Engineer: A methionine sits at the end of a helix, just before a short loop, in our target, the cell division protein ZapA from Lactobacillales.

The target sequence is MSEGKRRYKATIDGETYTIIGQKPQEHMRVVAETVDDQLNQLKEMTKGLDKEKRAILLAINAVSDQLAMRKELNEIKEKYKQLEENQEN

The starting minibinder is SRSALLISIGDTGVRGFYLSAEDDELYVIVPRRGRFHMSRASDAEFREALEVARAKGDPDVYRRIEAILRAR

Modelled complex:
């Protein structure tokens, strides 16, 4: 096995996945557990919705949150840039 | 059994409108908040659901939403 590649066996919604990558195993574990936790939470709130649609709803919500967080980060970066410019003047 | 899912993304986040295969009832689902029966939806939520159902071209779900709204 090449240096720098890590392997983590995750269980998500009762299915096993092998995750391979450059990230620490702790990162891969947190990703998998977060997905599993959120999916189980949705499961309790979406009785009667099929599994594929539930997974899509989870994904849409996660991406929507990601985009909102990215927008906020960009606003903070812009404010910080302005503060640096004012400090130099 | 089959279920249907309509999705709306607004200023306050994601809303789903789904037909439960368990009881054949229509629900609103707001991730992180929970779900409630469509009959308890706000006027704004009914407008969103009807708009998405029409855009998707799902006349059965559209008619179900209209029937629930009319019965309120």
């Amino acid at each position: 096995m090449s240096e720098g590649k890590r392997r983590y066996k995750a269980t998500i919604d009762g299915e096993t996945y092998t995750i391979i990558g450059q990230k620490p195993q702790e990162h891969m574990r947190v990703v998998a557990e977060t997905v599993d936790d959120q999916l189980n939470q949705l499961k309790e709130m979406t009785k009667g919705l099929d599994k594929e649609k539930r997974a899509i709803l989870l994904a849409i919500n996660a991406v929507s949150d990601q985009l909102a967080m990215r927008k906020e980060l960009n606003e903070i970066k812009e404010k910080y840039k302005q503060l640096e410019e004012n400090q130099e003047n | 059994s089959r279920s249907a899912l309509l999705i709306s993304i607004g200023d306050t986040g994601v809303r789903g409108f789904y037909l439960s295969a368990e009881d054949d009832e229509l629900y609103v689902i707001v991730p992180r908040r929970g779900r409630f029966h469509m009959s308890r939806a706000s006027d704004a939520e009914f407008r969103e659901a009807l708009e998405v159902a029409r855009a998707k071209g799902d006349p059965d779900v559209y008619r179900r939403i209209e029937a629930i709204l009319r019965a309120r």

Analyst: Every structure and outcome here is computed by prediction, with no binding measured. The starting design has no reliable placement on the target.

Engineer: Each variant builds on the best design so far. Rate Y18G with R35D in the binder as positive, negative or null for affinity.

Analyst: Negative, the prediction says. The binder's second strand loses an aromatic ring and its fourth swaps a positive charge for a negative one. Neither version docks convincingly, so I can't point to a lost contact.

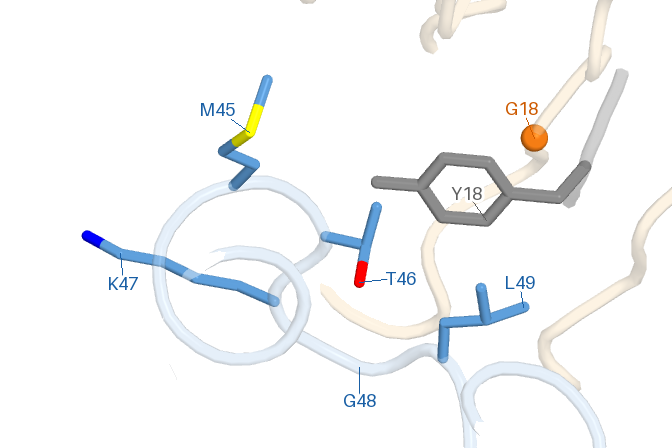
Y18G near the target's M45 to L49, with the old side chain gray, the new one orange and target residues blue. In every panel, a dashed line is a polar contact in that particular model; a bond that most other predictions lack is treated as absent in the text.

Engineer: Does V14H give better affinity than the best design so far?

Analyst: No, poorer predicted affinity. A larger, polar ring replaces a small hydrophobe on the second strand. Valine generally suits strands better, but with both placements uncertain, that explanation is a guess.

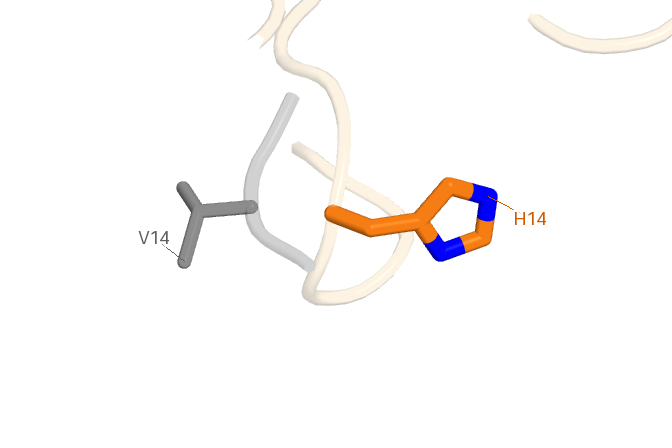
V14H, with the old binder laid onto the new pose and no target residue close enough to draw.

Engineer: What happens to affinity with L5F, I7A, L19E and R35E?

Analyst: Modelled affinity falls. The first strand gains bulk at 5 and loses it at 7, while positions 19 and 35 turn acidic. The docking stays unresolved, and no single change can be blamed.

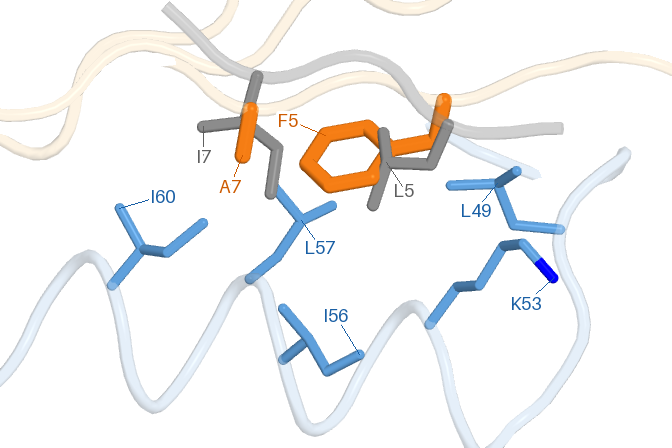
L5F and I7A near the target's L49, K53, I56, L57 and I60.

Engineer: How would you rate Y18H with I29H?

Analyst: Negative, as computed. Histidines make the second and third strands more polar. That may remove useful hydrophobic surface, though there are no dependable contacts to check.

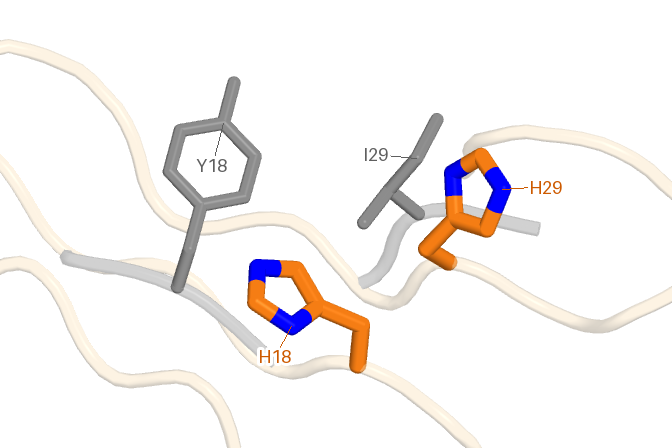
Y18H and I29H, with the old binder overlaid on the new pose and no target residue in range.

Engineer: Do S3N, Y18H, L19S and E22W improve affinity?

Analyst: No, it is predicted to be poorer. Neighbors on the second strand become smaller and more polar, and the loops gain an amide and a bulky ring. The binder still finds no definite position.

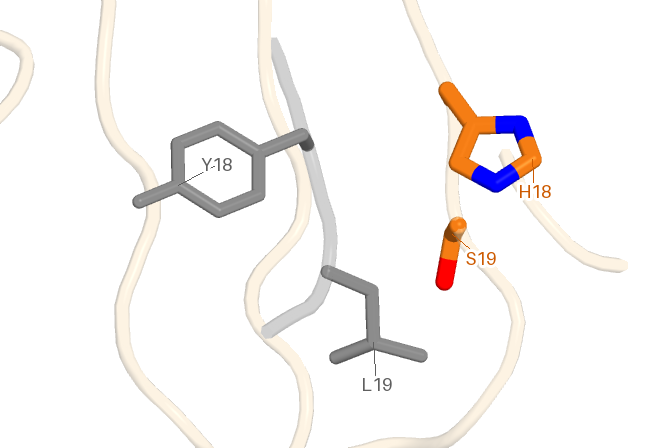
Y18H and L19S, with the old binder overlaid on the new pose and no target residue nearby.

Engineer: What do L19K and P31S do to affinity?

Analyst: It drops in the prediction. The second strand gains a charge, and the third trades a rigid proline for a small polar residue. The poses are too uncertain to say which matters.

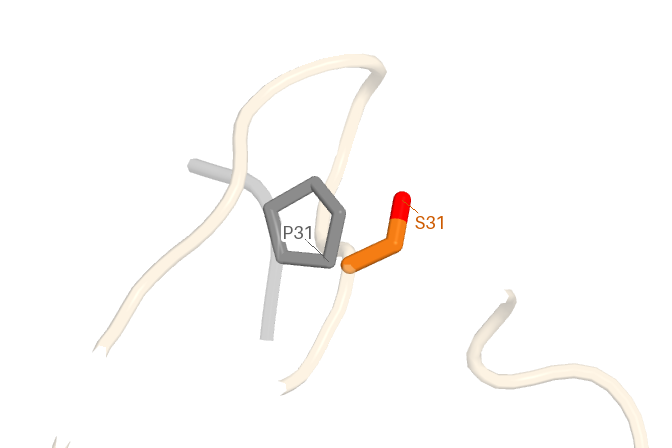
P31S, with the old binder laid onto the new pose and no target residue within drawing distance.

Engineer: Rate I29A alone.

Analyst: Predicted negative. This isolates the trimming of a branched hydrophobe to a methyl group on the third strand. I infer that isoleucine is useful there, but without a settled pose I can't tell whether it serves the fold or the interface.

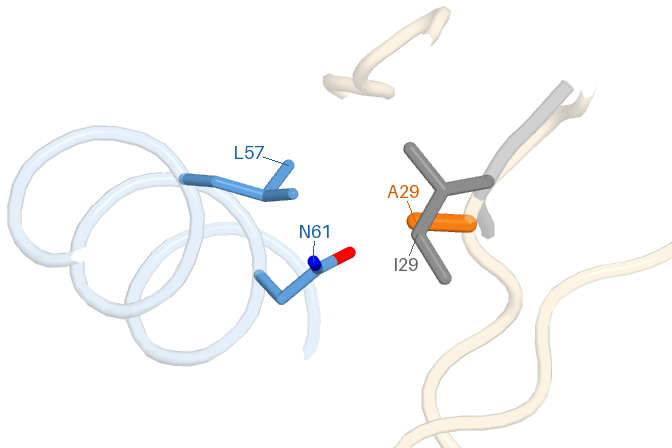
I29A near the target's L57 and N61, with the old binder overlaid on the new pose.

Engineer: Is affinity better with I7T, L19M, S20D and I29P?

Analyst: No, expect it to be poorer. All fall in strands, where aspartate is often unfavorable and proline removes a backbone hydrogen-bond donor. The sheet may suffer, although no trustworthy complex shows this.

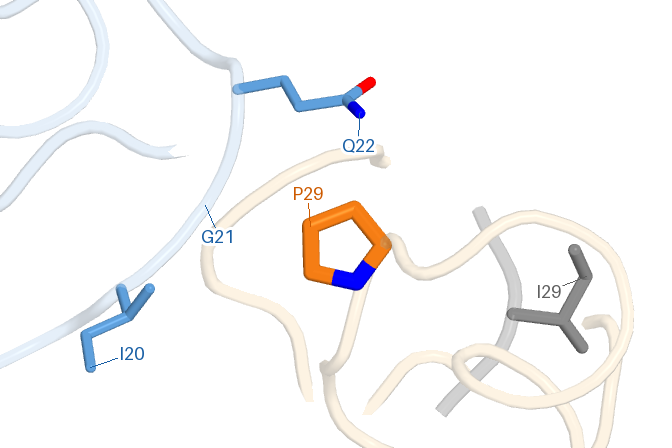
I29P near the target's I20, G21 and Q22, with the old binder overlaid on the new pose.

Engineer: What happens with I9L, V14R, Y18A and I29M?

Analyst: Computed affinity falls. Positions 9 and 29 stay hydrophobic but change shape, 14 gains a charge, and 18 loses its ring. The placement remains doubtful, so these strand changes can't be disentangled.

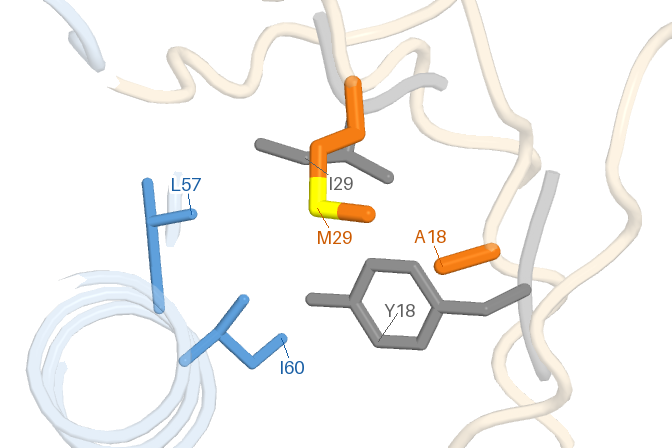
I29M and Y18A near the target's L57 and I60, with the old binder overlaid on the new pose.

Engineer: Positive, negative or null for L5Q, Y18F, E22L and R33K?

Analyst: Negative, by prediction. The first strand becomes more polar and Y18 loses its hydroxyl, while one loop sheds a charge and another keeps its own. No reliable contacts explain the result.

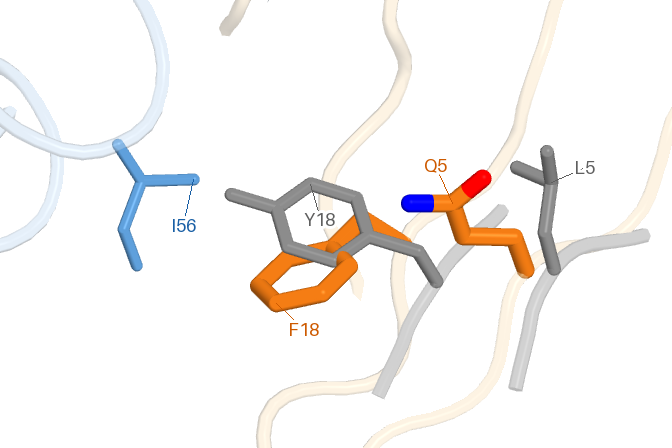
Y18F and L5Q with the target's I56, and the old binder overlaid on the new pose.

Engineer: Do S3K, L5K, V14I and I29L raise affinity?

Analyst: No, modelled affinity is poorer. The changes at 14 and 29 are conservative, while lysines add charge near the binder's N-terminus. Docking is again ambiguous, leaving the cause open.

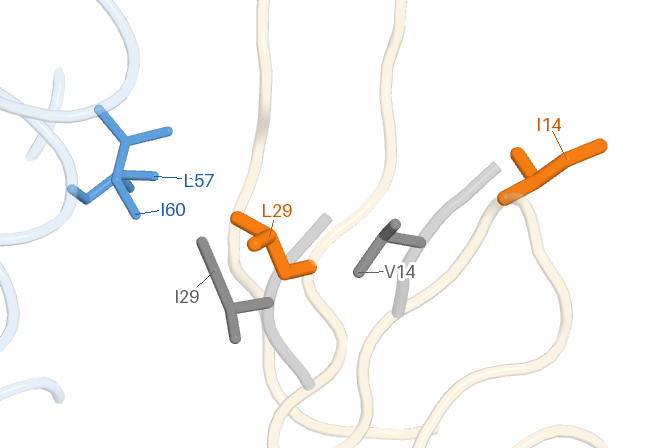
I29L and V14I near the target's L57 and I60, with the old binder overlaid on the new pose.

Engineer: Where does affinity go with A4S, L5I, V14T and R32M?

Analyst: It holds about steady in the prediction. These strand changes roughly preserve size, though R32M removes a charge. Neither design has a credible pose, so the tie says little, and the start remains the best design so far.

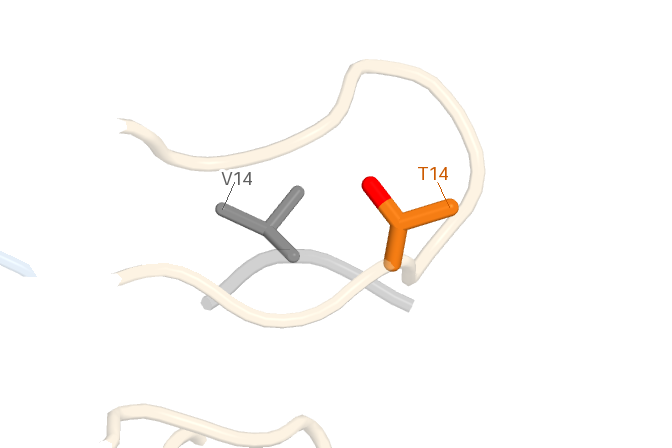
V14T, with the old binder overlaid on the new pose and no target residue near enough to show.

Engineer: Rate M38K.

Analyst: Positive, as predicted, and it carries forward. The binder now takes a definite position. On its fourth strand, K38 lies against the target's M45 and hydrogen-bonds to that residue's backbone. M45 ends a helix, where carbonyls often lack partners, so lysine probably supplies a donor that methionine cannot while keeping a long carbon chain for packing.

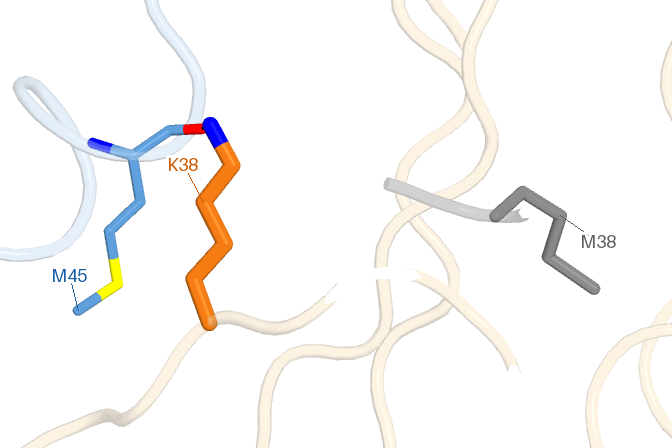
M38K beside the target's M45, with the old binder laid onto the new pose.

Engineer: Do V14A and R35T improve on that?

Analyst: No, predicted affinity is poorer. The binder's A14 still meets the target's I60 and N61, as valine does, but with less surface to offer. The binder's R35 rests on the target's Q41, which threonine only grazes. Shorter side chains plausibly loosen the fit, though either change could be responsible.

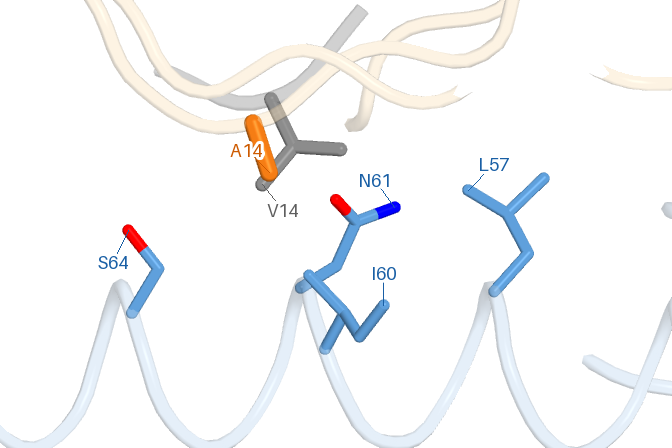
V14A near the target's L57, I60, N61 and S64.

Engineer: What happens to affinity with A4F and I29G?

Analyst: It falls sharply in the prediction, and the defined pose disappears. Beforehand, the binder's A4 just brushes the target's L49, and its I29 sits against M45. Glycine would remove that hydrophobic contact and could weaken the strand, consistent with the I29A result. The added phenylalanine may contribute too.

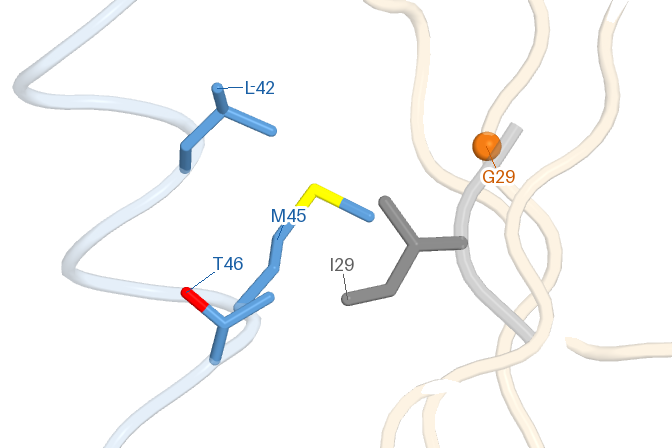
I29G near the target's L42, M45 and T46.

Engineer: How do you rate P31L with I65V?

Analyst: Strongly positive, as modelled, and both carry forward. The binder's L31 contacts the target's N61, just as proline does, while position 65, in the binder's second helix, has no lasting target contact either way. The binder's F36 gains packing against the target's L58, but its L5, I7 and R35 lose their hold on K53, L57 and Q41, respectively. Leucine may regularize the third strand and reseat the sheet. Still, the changes come together, and the contacts don't explain so large a gain.

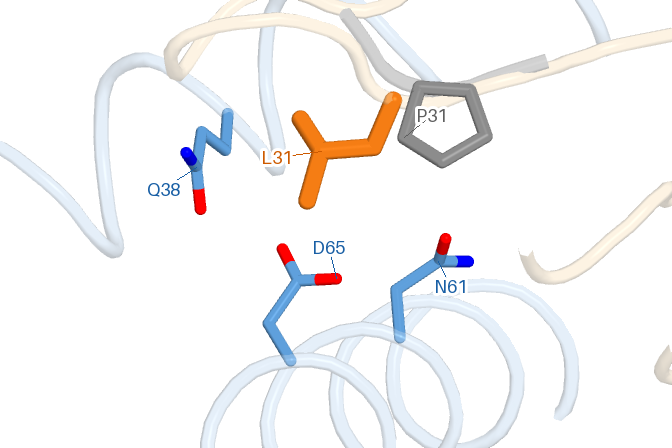
P31L near the target's Q38, N61 and D65.

Engineer: Is affinity better with I9V and I29V?

Analyst: No, it is computed to be poorer. The binder's position 9 only skims the target's I60 and S64 with either residue. At 29, isoleucine's packing on M45 gives way to glancing contacts with the target's L42, M45, T46 and L57. The binder's I7 and Y18 pick up contacts with L57 and G48, apparently without compensating. Valine may be too short at 29, though I9V could share the blame.

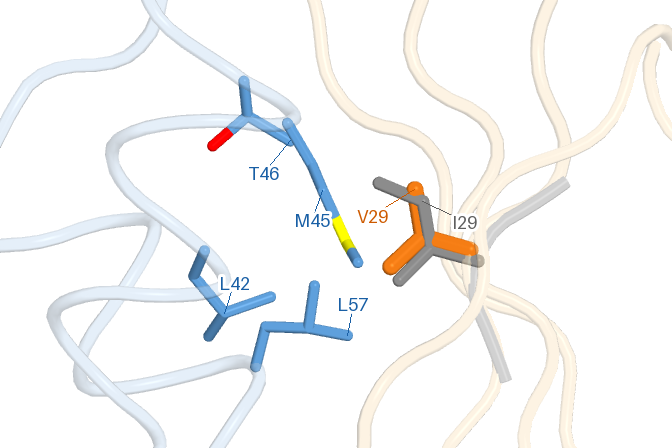
I29V among the target's L42, M45, T46 and L57.

Engineer: What do S3P, E51A, I68T and L69W do?

Analyst: Predicted affinity rises, and all four carry forward. Position 3, in a binder loop, lies against the target's G48 before and after. The other changes are in the binder's helices and have no persistent target contact. The binder's L5 and I7 now pack against the target's K53 and L57. Its Y18 moves its hydrogen bond from the backbone of G48 to that of K47, and leaves L49. Proline might stiffen the loop, or the helices might shift the sheet, but no variant separates these ideas.

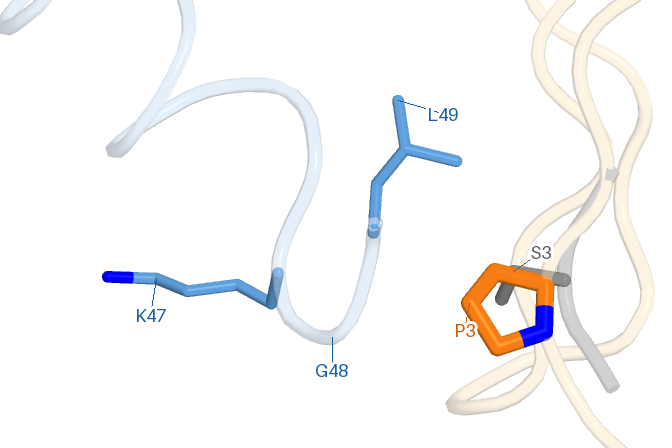
S3P beside the target's K47, G48 and L49.

Engineer: Rate E22K, I29K, R35I and F36L.

Analyst: Strongly negative in the prediction, with no dependable pose left. Beforehand, the binder's E22 lies against the target's K47, so lysine could bring repulsion. I29K puts a charge against hydrophobic M45, while R35 has only marginal contact with the target's D37 and Q41. The binder's F36 spans the target's Q38, Q41, L42, M45 and L58, a patch leucine probably covers less well. Several of these changes could account for the loss.

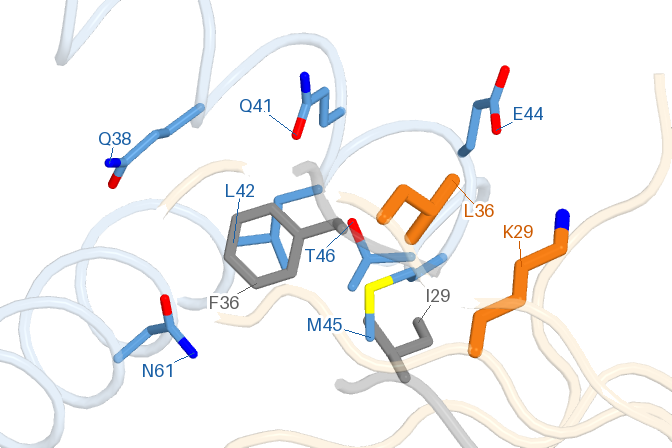
F36L and I29K near the target's Q38, Q41, L42, M45, T46 and N61.

Engineer: Which design is best overall?

Analyst: The one carrying S3P, P31L, M38K, E51A, I65V, I68T and L69W. It is predicted to bind far better than the start, with a confidently modelled interface.

Its sequence is SRPALLISIGDTGVRGFYLSAEDDELYVIVLRRGRFHKSRASDAEFREALAVARAKGDPDVYRRVEATWRAR

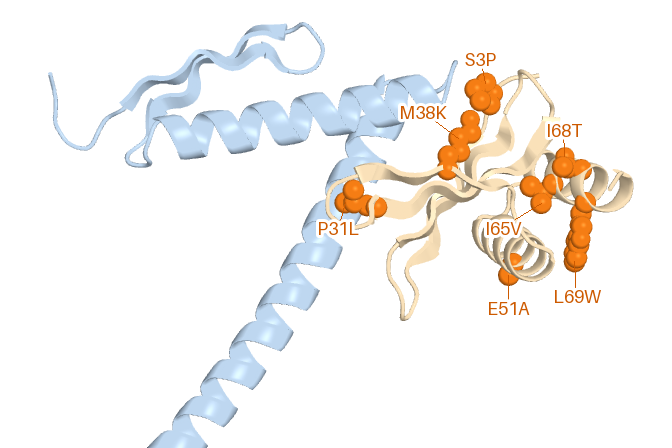
The final complex, with the target pale blue, the binder pale orange and side chains that differ from the start as orange spheres.

Engineer: What does this target want from a binder?

Analyst: The predictions favor a sheet laid against the target's helices, surrounding M45 with the binder's I29, F36 and K38. That means a full-sized branched hydrophobe at 29, a broad aromatic at 36 and a long hydrogen-bond donor at 38. Only lysine's benefit at 38 and alanine's cost at 29 are isolated. Backbone hydrogen bonds from the binder's G34 and F36 to the target's Q38 and Q41 secure that edge.

Hydrophobes at binder positions 5, 7, 9, 14 and 31 cover the target's L49, K53, L57, I60 and N61. Along the target's loop, the favored design puts P3 against G48, acidic E22 beside K47, and Y18 on T46 with a hydrogen bond to K47's backbone.

The predictions argue against shrinking or charging position 29 and against histidine at 14. More tentatively, they discourage replacing Y18, trimming F36 or placing a positive charge opposite the target's K47.